# Redesigning an antibody Fv against the RNA-binding protein KhpA

The target is the RNA-binding protein KhpA.

Target sequence: MLEEALEHLVKGIVDNPDDVQVASRNLRRGRVLEVRVHPDDLGKVIGRNGRTARALRTVVGAIGGRGVRVDLVDVDHVR

Starting design, an antibody Fv (H: heavy chain, L: light chain, each numbered sequentially): VH: QVQLQESGPGLVKPSETLSLTCAVSGHSIGSISILGWIRQPPGRGLEWIGSILNNGRTWTNPSLKSRATISVDTSKNQFSLKLNSVTAADTAVYYCARRYSLQSGFEYWGQGTLVTVSS VL: DIQLTQSPSFLSASVGDRVTIICRASQGVDSDLAWYQQKPGKAPKLLIYAADELESGVPSRFSGSGSGTEFTLTISSLQPEDFATYYCQQSNYLSITFGQGTKVEIK

Structure prediction before any mutation:
Amino acid sequence: MLEEALEHLVKGIVDNPDDVQVASRNLRRGRVLEVRVHPDDLGKVIGRNGRTARALRTVVGAIGGRGVRVDLVDVDHVR
Amino acid sequence: QVQLQESGPGLVKPSETLSLTCAVSGHSIGSISILGWIRQPPGRGLEWIGSILNNGRTWTNPSLKSRATISVDTSKNQFSLKLNSVTAADTAVYYCARRYSLQSGFEYWGQGTLVTVSS
Amino acid sequence: DIQLTQSPSFLSASVGDRVTIICRASQGVDSDLAWYQQKPGKAPKLLIYAADELESGVPSRFSGSGSGTEFTLTISSLQPEDFATYYCQQSNYLSITFGQGTKVEIK
């Protein structure tokens, strides 16, 4: 649900929407939504001075609560 | 495994341009999200110079913005730092480093190279 | 520009002690804070990222906590290899800042 909403928003930002992946990790302090995009799109999701990434964090926090974090992760880094 | 190695002249004259290259091995630069340059004057703390994405987009420390240029050459698997108009205050160990994500720290660092600015 | 101030700047401790280092930010940085260990002549080593996430391969005696403007690195039982300088680092606004460092020495 929250993952799908974030995925939808990010797909609207990037040039390679088919490469967008959102996965959830559950931690004791809450969830982290890990966003992976095509490497050429990472700058678009960050935005000028981080404005886009900050906006995404704000929207996700409003929907999912303040314990939900958003991280932009290299597509080739799997944990 | 990812490895980073700084290279460049160890001695630079005042008013000239400091120029360093970081060679990346173990992975293609095209798969690395965020690369950075950090420096440390002898006996002092760490100072971030700037970061670059594989597509050439950069963010630079405001205090160095007018003098620092960071670039990437994906065909050579390298990224570079140029710092113009150097003074003795620019004497430091220079590190290149890599981050996997916005919330990660710099997980991989080069060994560092000392650049001395002296007449 | 976000300033990070570490407390204390210098700490003398014995093996087995619990060590606490504080990093205070001049503005909120959410959880975008990392901790590094640096030994003389070596590059910094990442210990903690995202305020409280332990980097792979880092001993579990290291832990991080905090959010917003105040963060803590804790070493639950100091070991001989932990004598080093520790730095906090923020990246909330893509402009990265390091704290001034905390040197931990053997008593």

All structures and outcomes here are computed, not measured; each effect comes from comparing a structure prediction model's interface scores.

## H:N55S and L:D30E

The first design paired H:N55S, in CDR-H2, with L:D30E, in CDR-L1. It ranked higher than the starting design and became the working design. H:Asn55 had only grazed the target's Asp40, and H:Ser55 made no steady contact. L:Asp30 had also lacked a steady partner, whereas L:Glu30 formed a salt bridge with the target's Arg57. Glutamate carries the same charge on a longer side chain, which probably helped it reach the arginine.

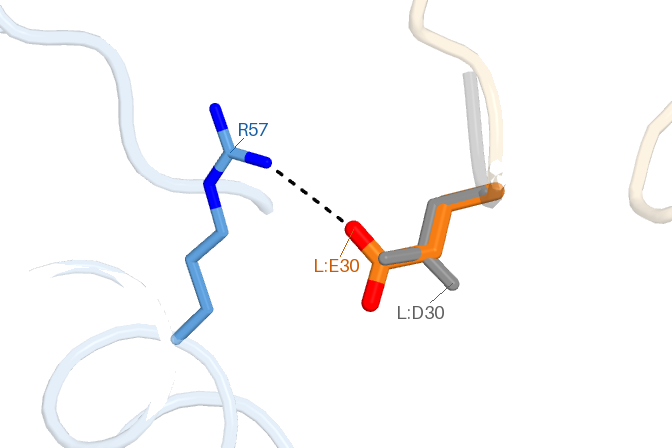
L:D30E beside the target's Arg57, with the old side chain in gray, the new one in orange and the target residue in blue. In every panel, a dashed line is a polar contact in that particular model; the description keeps to bonds found in a majority of the models.

## H:R57S and H:S101N

Next came H:R57S in CDR-H2 and H:S101N in CDR-H3. Predicted binding was far weaker, so the working design stayed as it was. H:Arg57 had hydrogen-bonded through its side chain to the backbones of the target's Gly43 and Gly47, while H:Ser101 had hydrogen-bonded to Asp71 and packed against Val73. The model found no reliable placement for the new complex, so its contacts cannot be read. Asparagine is bulkier than serine and may have crowded its position, but the pair leaves the blame unassigned.

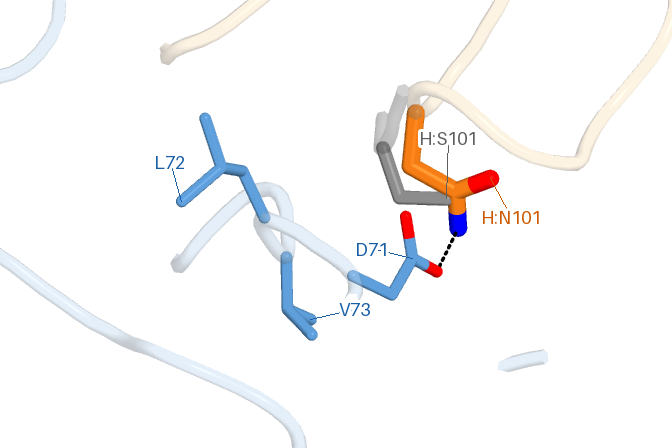
H:S101N near the target's Asp71, Leu72 and Val73.

## H:G30K, H:Q103Y and L:L94F

This design combined H:G30K in CDR-H1, H:Q103Y in CDR-H3 and L:L94F in CDR-L3. A predicted gain followed, and all three swaps were carried forward. H:Tyr103 kept the backbone hydrogen bond to the target's Asp71 and packed against both Asp71 and Arg57, where glutamine had packed on Asp71 alone. Tyrosine's larger aromatic surface may have helped. H:Lys30 touched Pro39 as lightly as glycine had. L:Phe94 kept its packing on Asn49 but lost Ile46 and Gly50, so the gain may have arisen elsewhere.

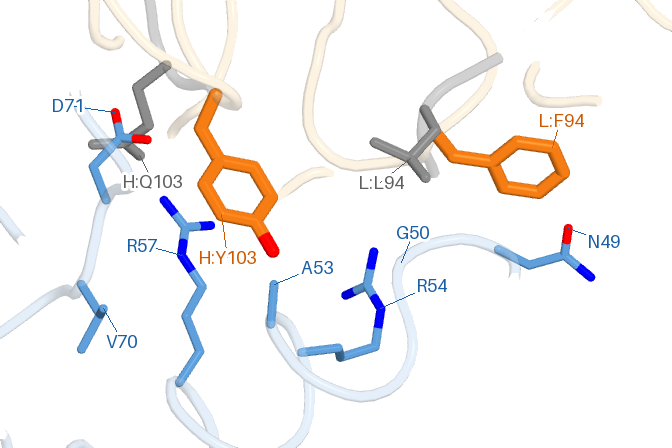
H:Q103Y and L:L94F among target residues including Asn49, Gly50, Arg57 and Asp71.

## H:I32G, L:S31D and L:Y93V

Three swaps followed: H:I32G in CDR-H1, L:S31D in CDR-L1 and L:Y93V in CDR-L3. The design ranked far lower and was set aside. H:Ile32 had packed on the target's Val37, Pro39, Leu42 and Asp74; glycine kept only a faint touch on Asp74. L:Asp31 exchanged a hydrogen bond to Arg29 for a salt bridge with Arg69, and L:Val93 packed on Gly50 and Arg54. Meanwhile, L:Glu30 lost its salt bridge with Arg57, and H:Tyr103 no longer packed there. The added negative charge may have disturbed the existing charge pairing, though the trio cannot show which swap mattered most.

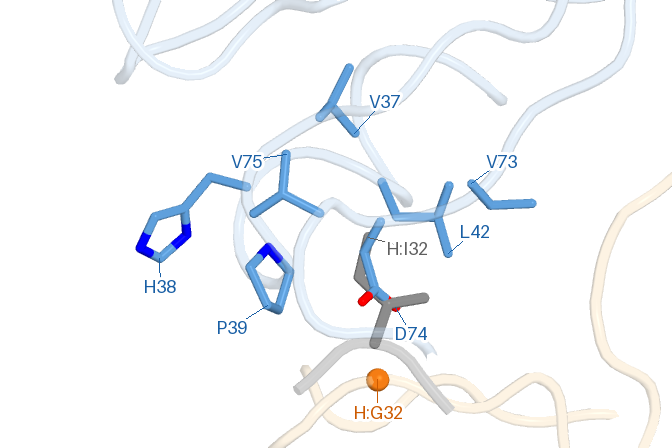
H:I32G near target residues including Val37, Pro39, Leu42 and Asp74.

## H:L102G and L:E55Q

Here H:L102G, in CDR-H3, was joined by L:E55Q, in CDR-L2. The swaps were expected to reduce affinity severely, and the working design did not change. H:Leu102 had packed on the target's Ile46 and Leu72, with backbone hydrogen bonds to Asp71 and Leu72. L:Glu55 had held a salt bridge with Arg79. No trustworthy pose emerged afterward. Glycine offers no nonpolar side chain to cover Ile46 and Leu72, a likely cost, but the lost charge at L:55 may have contributed.

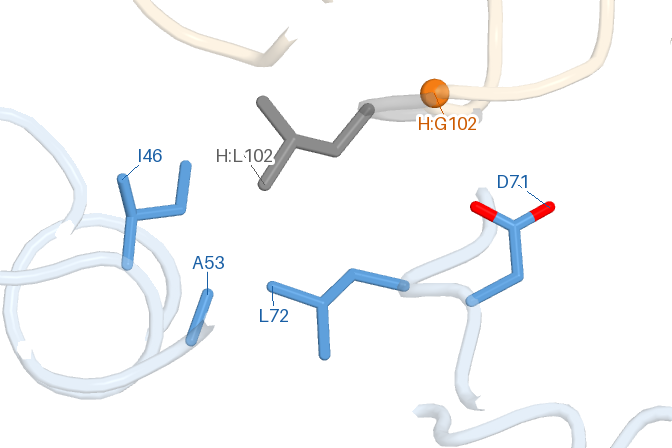
H:L102G near the target's Ile46, Ala53, Asp71 and Leu72.

## H:R99K and L:F94L

This design changed H:R99K in CDR-H3 and returned L:94 to leucine through L:F94L. It ranked higher and became the new working design. H:99 had no steady target contact with either side chain. L:Leu94 packed on the target's Ile46, Asn49 and Gly50, whereas phenylalanine had packed only on Asn49. The smaller nonpolar side chain may simply have fitted better, although H:R99K cannot be excluded as a contributor.

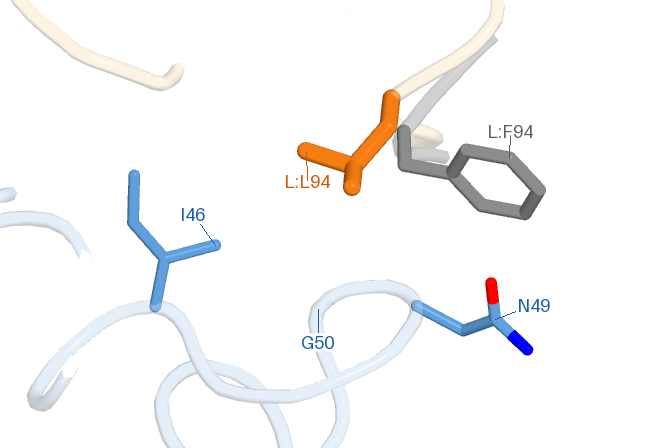
L:F94L against the target's Ile46, Asn49 and Gly50.

## H:S33N and H:N54H

H:S33N in CDR-H1 and H:N54H in CDR-H2 were tried together. Predicted binding was essentially unchanged, and neither was kept. H:Asn33 gained a side-chain hydrogen bond to the backbone of the target's Pro39, packing on Leu42 and a backbone hydrogen bond to Asp74. H:His54 packed on Pro39. Elsewhere, H:His27 lost its hydrogen bond and packing with Asp76, which may have offset the new polar contacts.

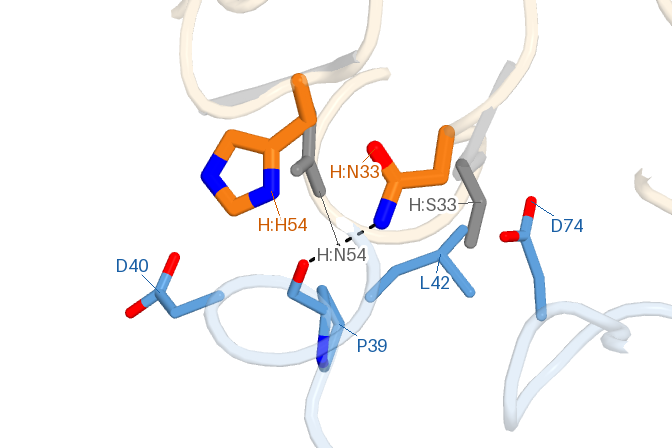
H:S33N and H:N54H near the target's Pro39, Asp40, Leu42 and Asp74.

## H:I32G and L:Y93V

Two swaps seen earlier returned without L:S31D: H:I32G and L:Y93V. The design ranked level with the working design, which was retained. In this background H:Ile32 only brushed the target's Asp74, and H:Gly32 lightly touched Pro39 and Asp74. L:Val93 reduced tyrosine's packing on Arg54 to a slight contact. With so little nonpolar contact at H:32 to begin with, glycine probably cost little. That leaves L:S31D, or the different background, as a possible source of the earlier large loss.

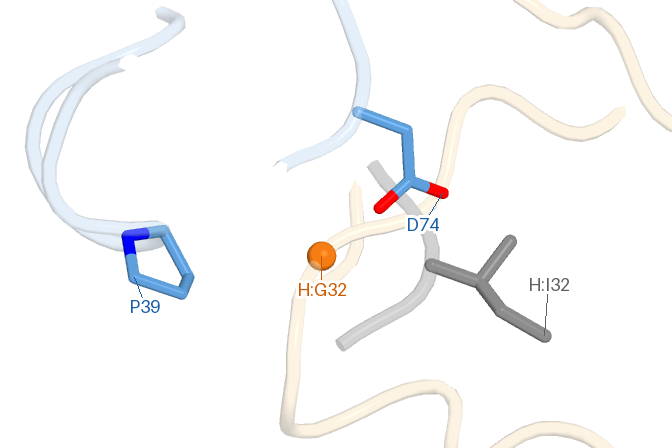
H:I32G near the target's Pro39 and Asp74.

## H:I32G, H:S33G and H:W59Y

H:I32G was next combined with H:S33G, also in CDR-H1, and H:W59Y in CDR-H2. A large predicted loss resulted, so the trio was dropped. H:Gly33 made a backbone hydrogen bond to the target's Asp74, and H:Tyr59 still packed on Ile46, as tryptophan had. However, H:His27 lost both contacts with Asp76, and H:Leu53 stopped packing on Ile46. Tyrosine's smaller aromatic surface may cover this nonpolar patch less well.

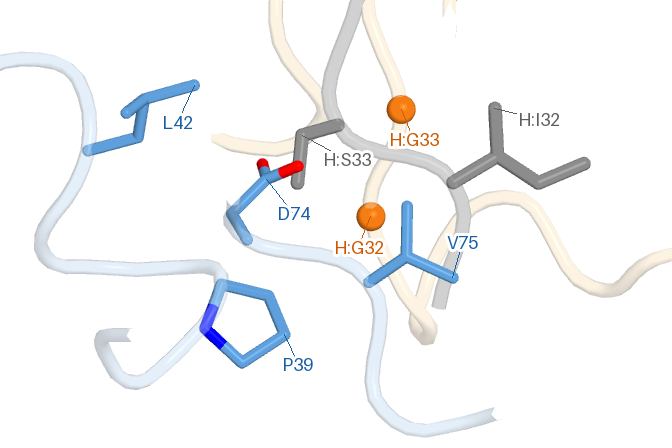
H:I32G and H:S33G near the target's Pro39, Leu42, Asp74 and Val75.

## H:I32G and L:L94F

This design paired H:I32G with L:L94F. It ranked lower, and the working design stood. H:Gly32 again made only light contacts with the target's Pro39 and Asp74. L:Phe94 kept Asn49 but gave up packing on Ile46 and Gly50. Since H:I32G had made no overall difference alongside L:Y93V, the bulkier phenylalanine is the likelier problem, though not a proven one.

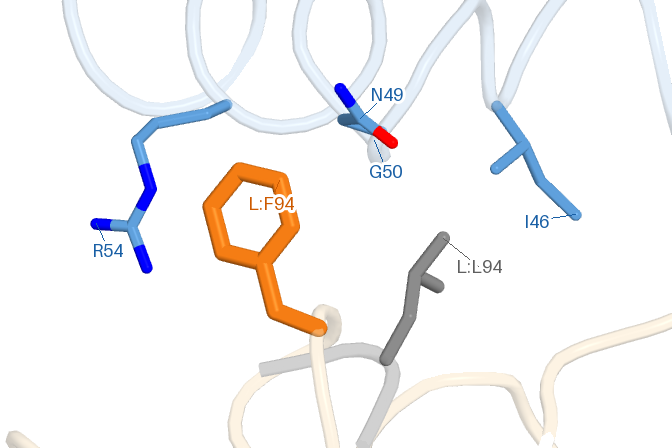
L:L94F near the target's Ile46, Asn49, Gly50 and Arg54.

## H:N54A and L:L94F

L:L94F appeared again, now with H:N54A in CDR-H2. Predicted binding was weaker, and both swaps were discarded. H:Asn54 had barely met the target's Pro39, and alanine made no steady contact. L:Phe94 lost the same Ile46 and Gly50 packing as before, while H:His27 lost its hydrogen bond to Asp76. The repeated result fits a poorer match for the large aromatic ring at L:94.

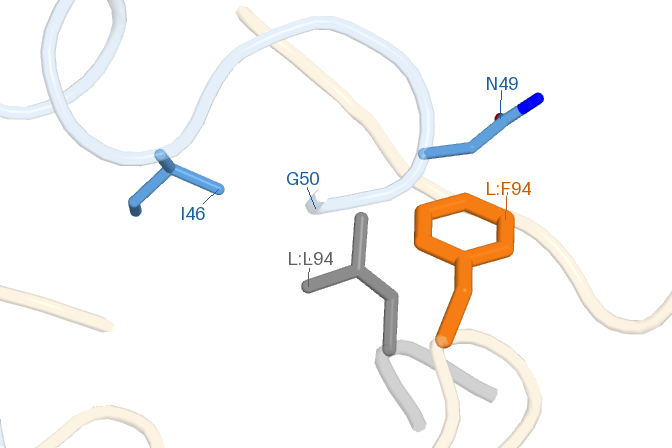
L:L94F near the target's Ile46, Asn49 and Gly50.

## H:I32G and H:W59Y

H:I32G and H:W59Y were then tested without H:S33G. The pair was expected to reduce affinity strongly and was not adopted. H:Tyr59 now only grazed the target's Ile46, where tryptophan had packed. H:His27 again lost its contacts with Asp76, and H:Arg57 lost its hydrogen bond to the backbone of Gly47. Reduced aromatic coverage at H:59 is a plausible cause, since H:I32G had been tolerated with L:Y93V.

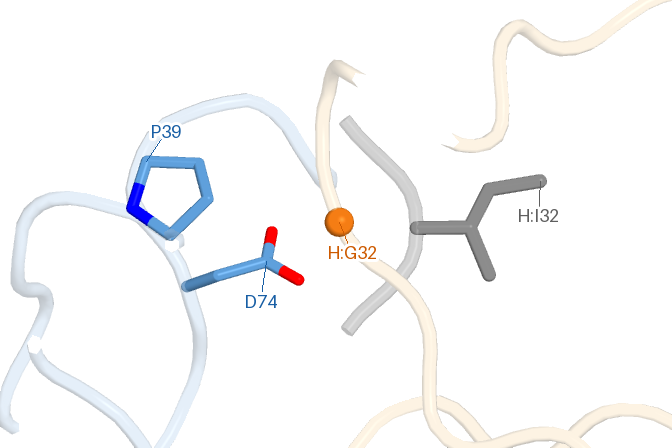
H:I32G near the target's Pro39 and Asp74.

## H:L53M and L:E53Y

Two CDR-H2 and CDR-L2 positions changed here: H:L53M and L:E53Y. The design ranked far lower, leaving the working design in place. H:Met53 packed on the target's Leu42 and Ile46, just as leucine had. L:Tyr53 kept Leu27 but lost packing on Arg28 and a hydrogen bond to its backbone. L:Asp52 also stopped packing on Arg28. These changes do not clearly explain so large a drop.

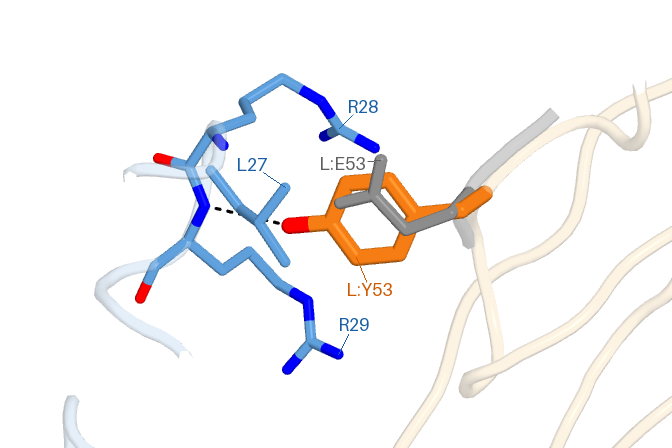
L:E53Y near the target's Leu27, Arg28 and Arg29.

## H:Y100F, H:E107D and L:E53Y

L:E53Y returned with two CDR-H3 swaps, H:Y100F and H:E107D. No meaningful predicted change followed, and the working design was kept. H:Phe100 retained the backbone hydrogen bond to the target's Asp74 and packing on Arg79, but lost His77. H:Asp107 replaced a hydrogen bond to His77 with a salt bridge to Arg79. That new charge pairing may have compensated for losses around L:Tyr53. L:E53Y is therefore not always costly, which casts some suspicion on H:L53M in the preceding design.

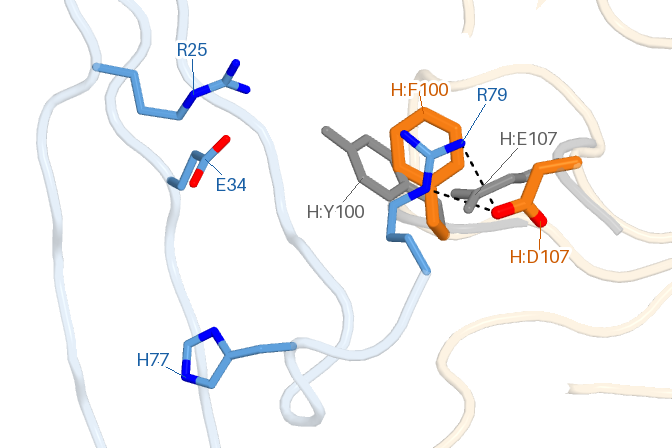
H:Y100F and H:E107D near the target's Arg25, Glu34, His77 and Arg79.

## H:I32F, H:R57D and L:Y93I

This design joined H:I32F, H:R57D and L:Y93I. It ranked about equal to the working design and was not carried forward. H:Phe32 packed on the target's Leu42, Leu72, Val73 and Asp74, far more than isoleucine had touched. H:Asp57 lost arginine's hydrogen bonds to the backbones of Gly43 and Gly47, and L:Ile93 only skimmed Arg54. The added nonpolar contact at H:32 may have paid for those losses.

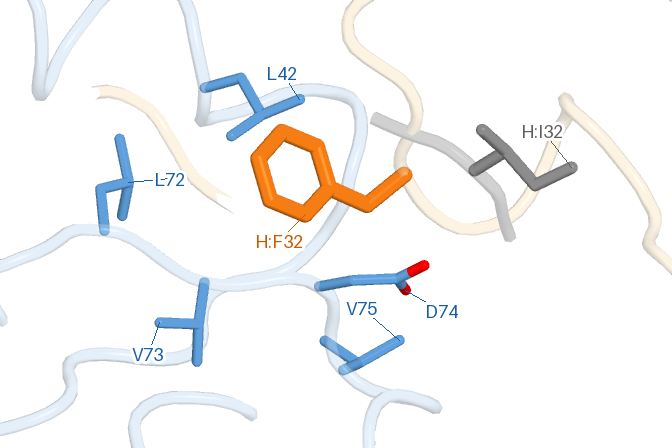
H:I32F near target residues including Leu42, Leu72, Val73 and Asp74.

## H:Y103M, H:E107D and L:E30D

H:Y103M and H:E107D, both in CDR-H3, were combined with L:E30D. Predicted binding was much weaker, and the trio was rejected. H:Met103 kept the backbone hydrogen bond to the target's Asp71 but exchanged Arg57 packing for contacts with Val32 and Arg69. H:Asp107 made no steady contact this time. L:Asp30 lost the salt bridge with Arg57, consistent with its shorter reach. H:Arg98 also lost its salt bridge with Asp74, so the damage cannot be pinned on one swap.

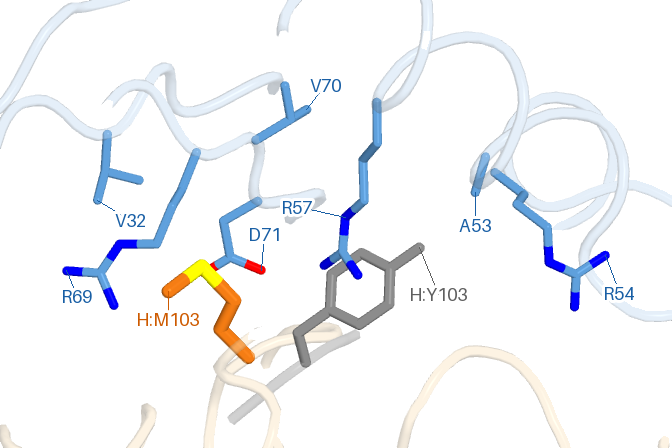
H:Y103M near target residues including Val32, Arg57, Arg69 and Asp71.

## H:N54F and L:Y49D

The last design tried H:N54F in CDR-H2 and L:Y49D in the light-chain framework. Its rank was effectively unchanged, so the working design remained. H:Phe54 made no steady contact. L:Asp49 lost tyrosine's hydrogen bonds to the target's Arg25 and Arg79, along with packing on Arg79. In exchange, L:Glu53 formed salt bridges with Arg25 and Arg69, which may have balanced the loss.

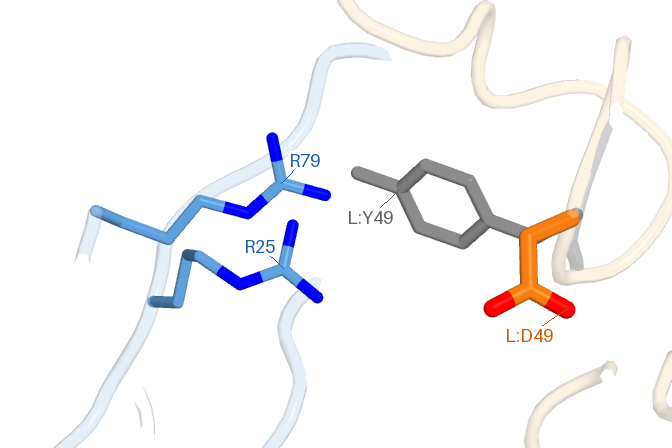
L:Y49D near the target's Arg25 and Arg79.

## The final design

The overall best was the design adopted with H:R99K and L:F94L. Compared with the start, it carries H:G30K, H:N55S, H:R99K, H:Q103Y and L:D30E, with leucine back at L:94. It ranked far higher than the starting design.

Final design: VH: QVQLQESGPGLVKPSETLSLTCAVSGHSIKSISILGWIRQPPGRGLEWIGSILNSGRTWTNPSLKSRATISVDTSKNQFSLKLNSVTAADTAVYYCARKYSLYSGFEYWGQGTLVTVSS VL: DIQLTQSPSFLSASVGDRVTIICRASQGVESDLAWYQQKPGKAPKLLIYAADELESGVPSRFSGSGSGTEFTLTISSLQPEDFATYYCQQSNYLSITFGQGTKVEIK

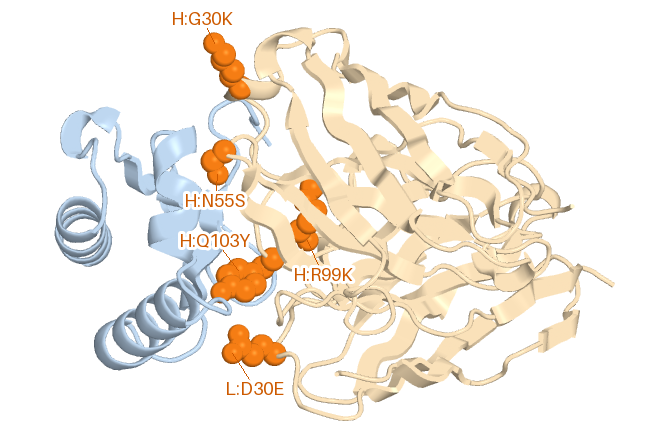
The whole final complex, with the target in pale blue, the binder in pale orange and the side chains that differ from the start as orange spheres.

## What this target wants from a binder

The predictions favor a nonpolar core flanked by charge pairing. At the core, H:Leu53, H:Trp59, H:Leu102 and L:Leu94 cover the target's Ile46, with help from Leu42 and Leu72. Keep tryptophan at H:59: both designs with tyrosine there fell far. Leucine looks preferable to phenylalanine at L:94, although phenylalanine first arrived within an improved trio. Avoid glycine at H:102 and be wary of methionine at H:53, remembering that each was tested only beside another swap.

Around that core, the target's arginines suit acidic light-chain residues. Glutamate at L:30 is favored over aspartate for reaching Arg57, while L:Asp32, L:Asp52 and L:Glu55 supply further salt bridges. L:53 is less strict, since tyrosine was tolerated in one combination. On the heavy chain, H:Arg98 pairs with the target's Asp74, and H:Tyr103 adds aromatic packing beside Asp71 and Arg57.

Other positions seem more forgiving. H:32 accepted glycine or phenylalanine in some combinations, and H:54 made little difference as histidine or phenylalanine. H:57 tolerated aspartate in one trio, so its arginine may be useful rather than essential. Because most swaps were made together, these are leanings to test singly, not settled rules.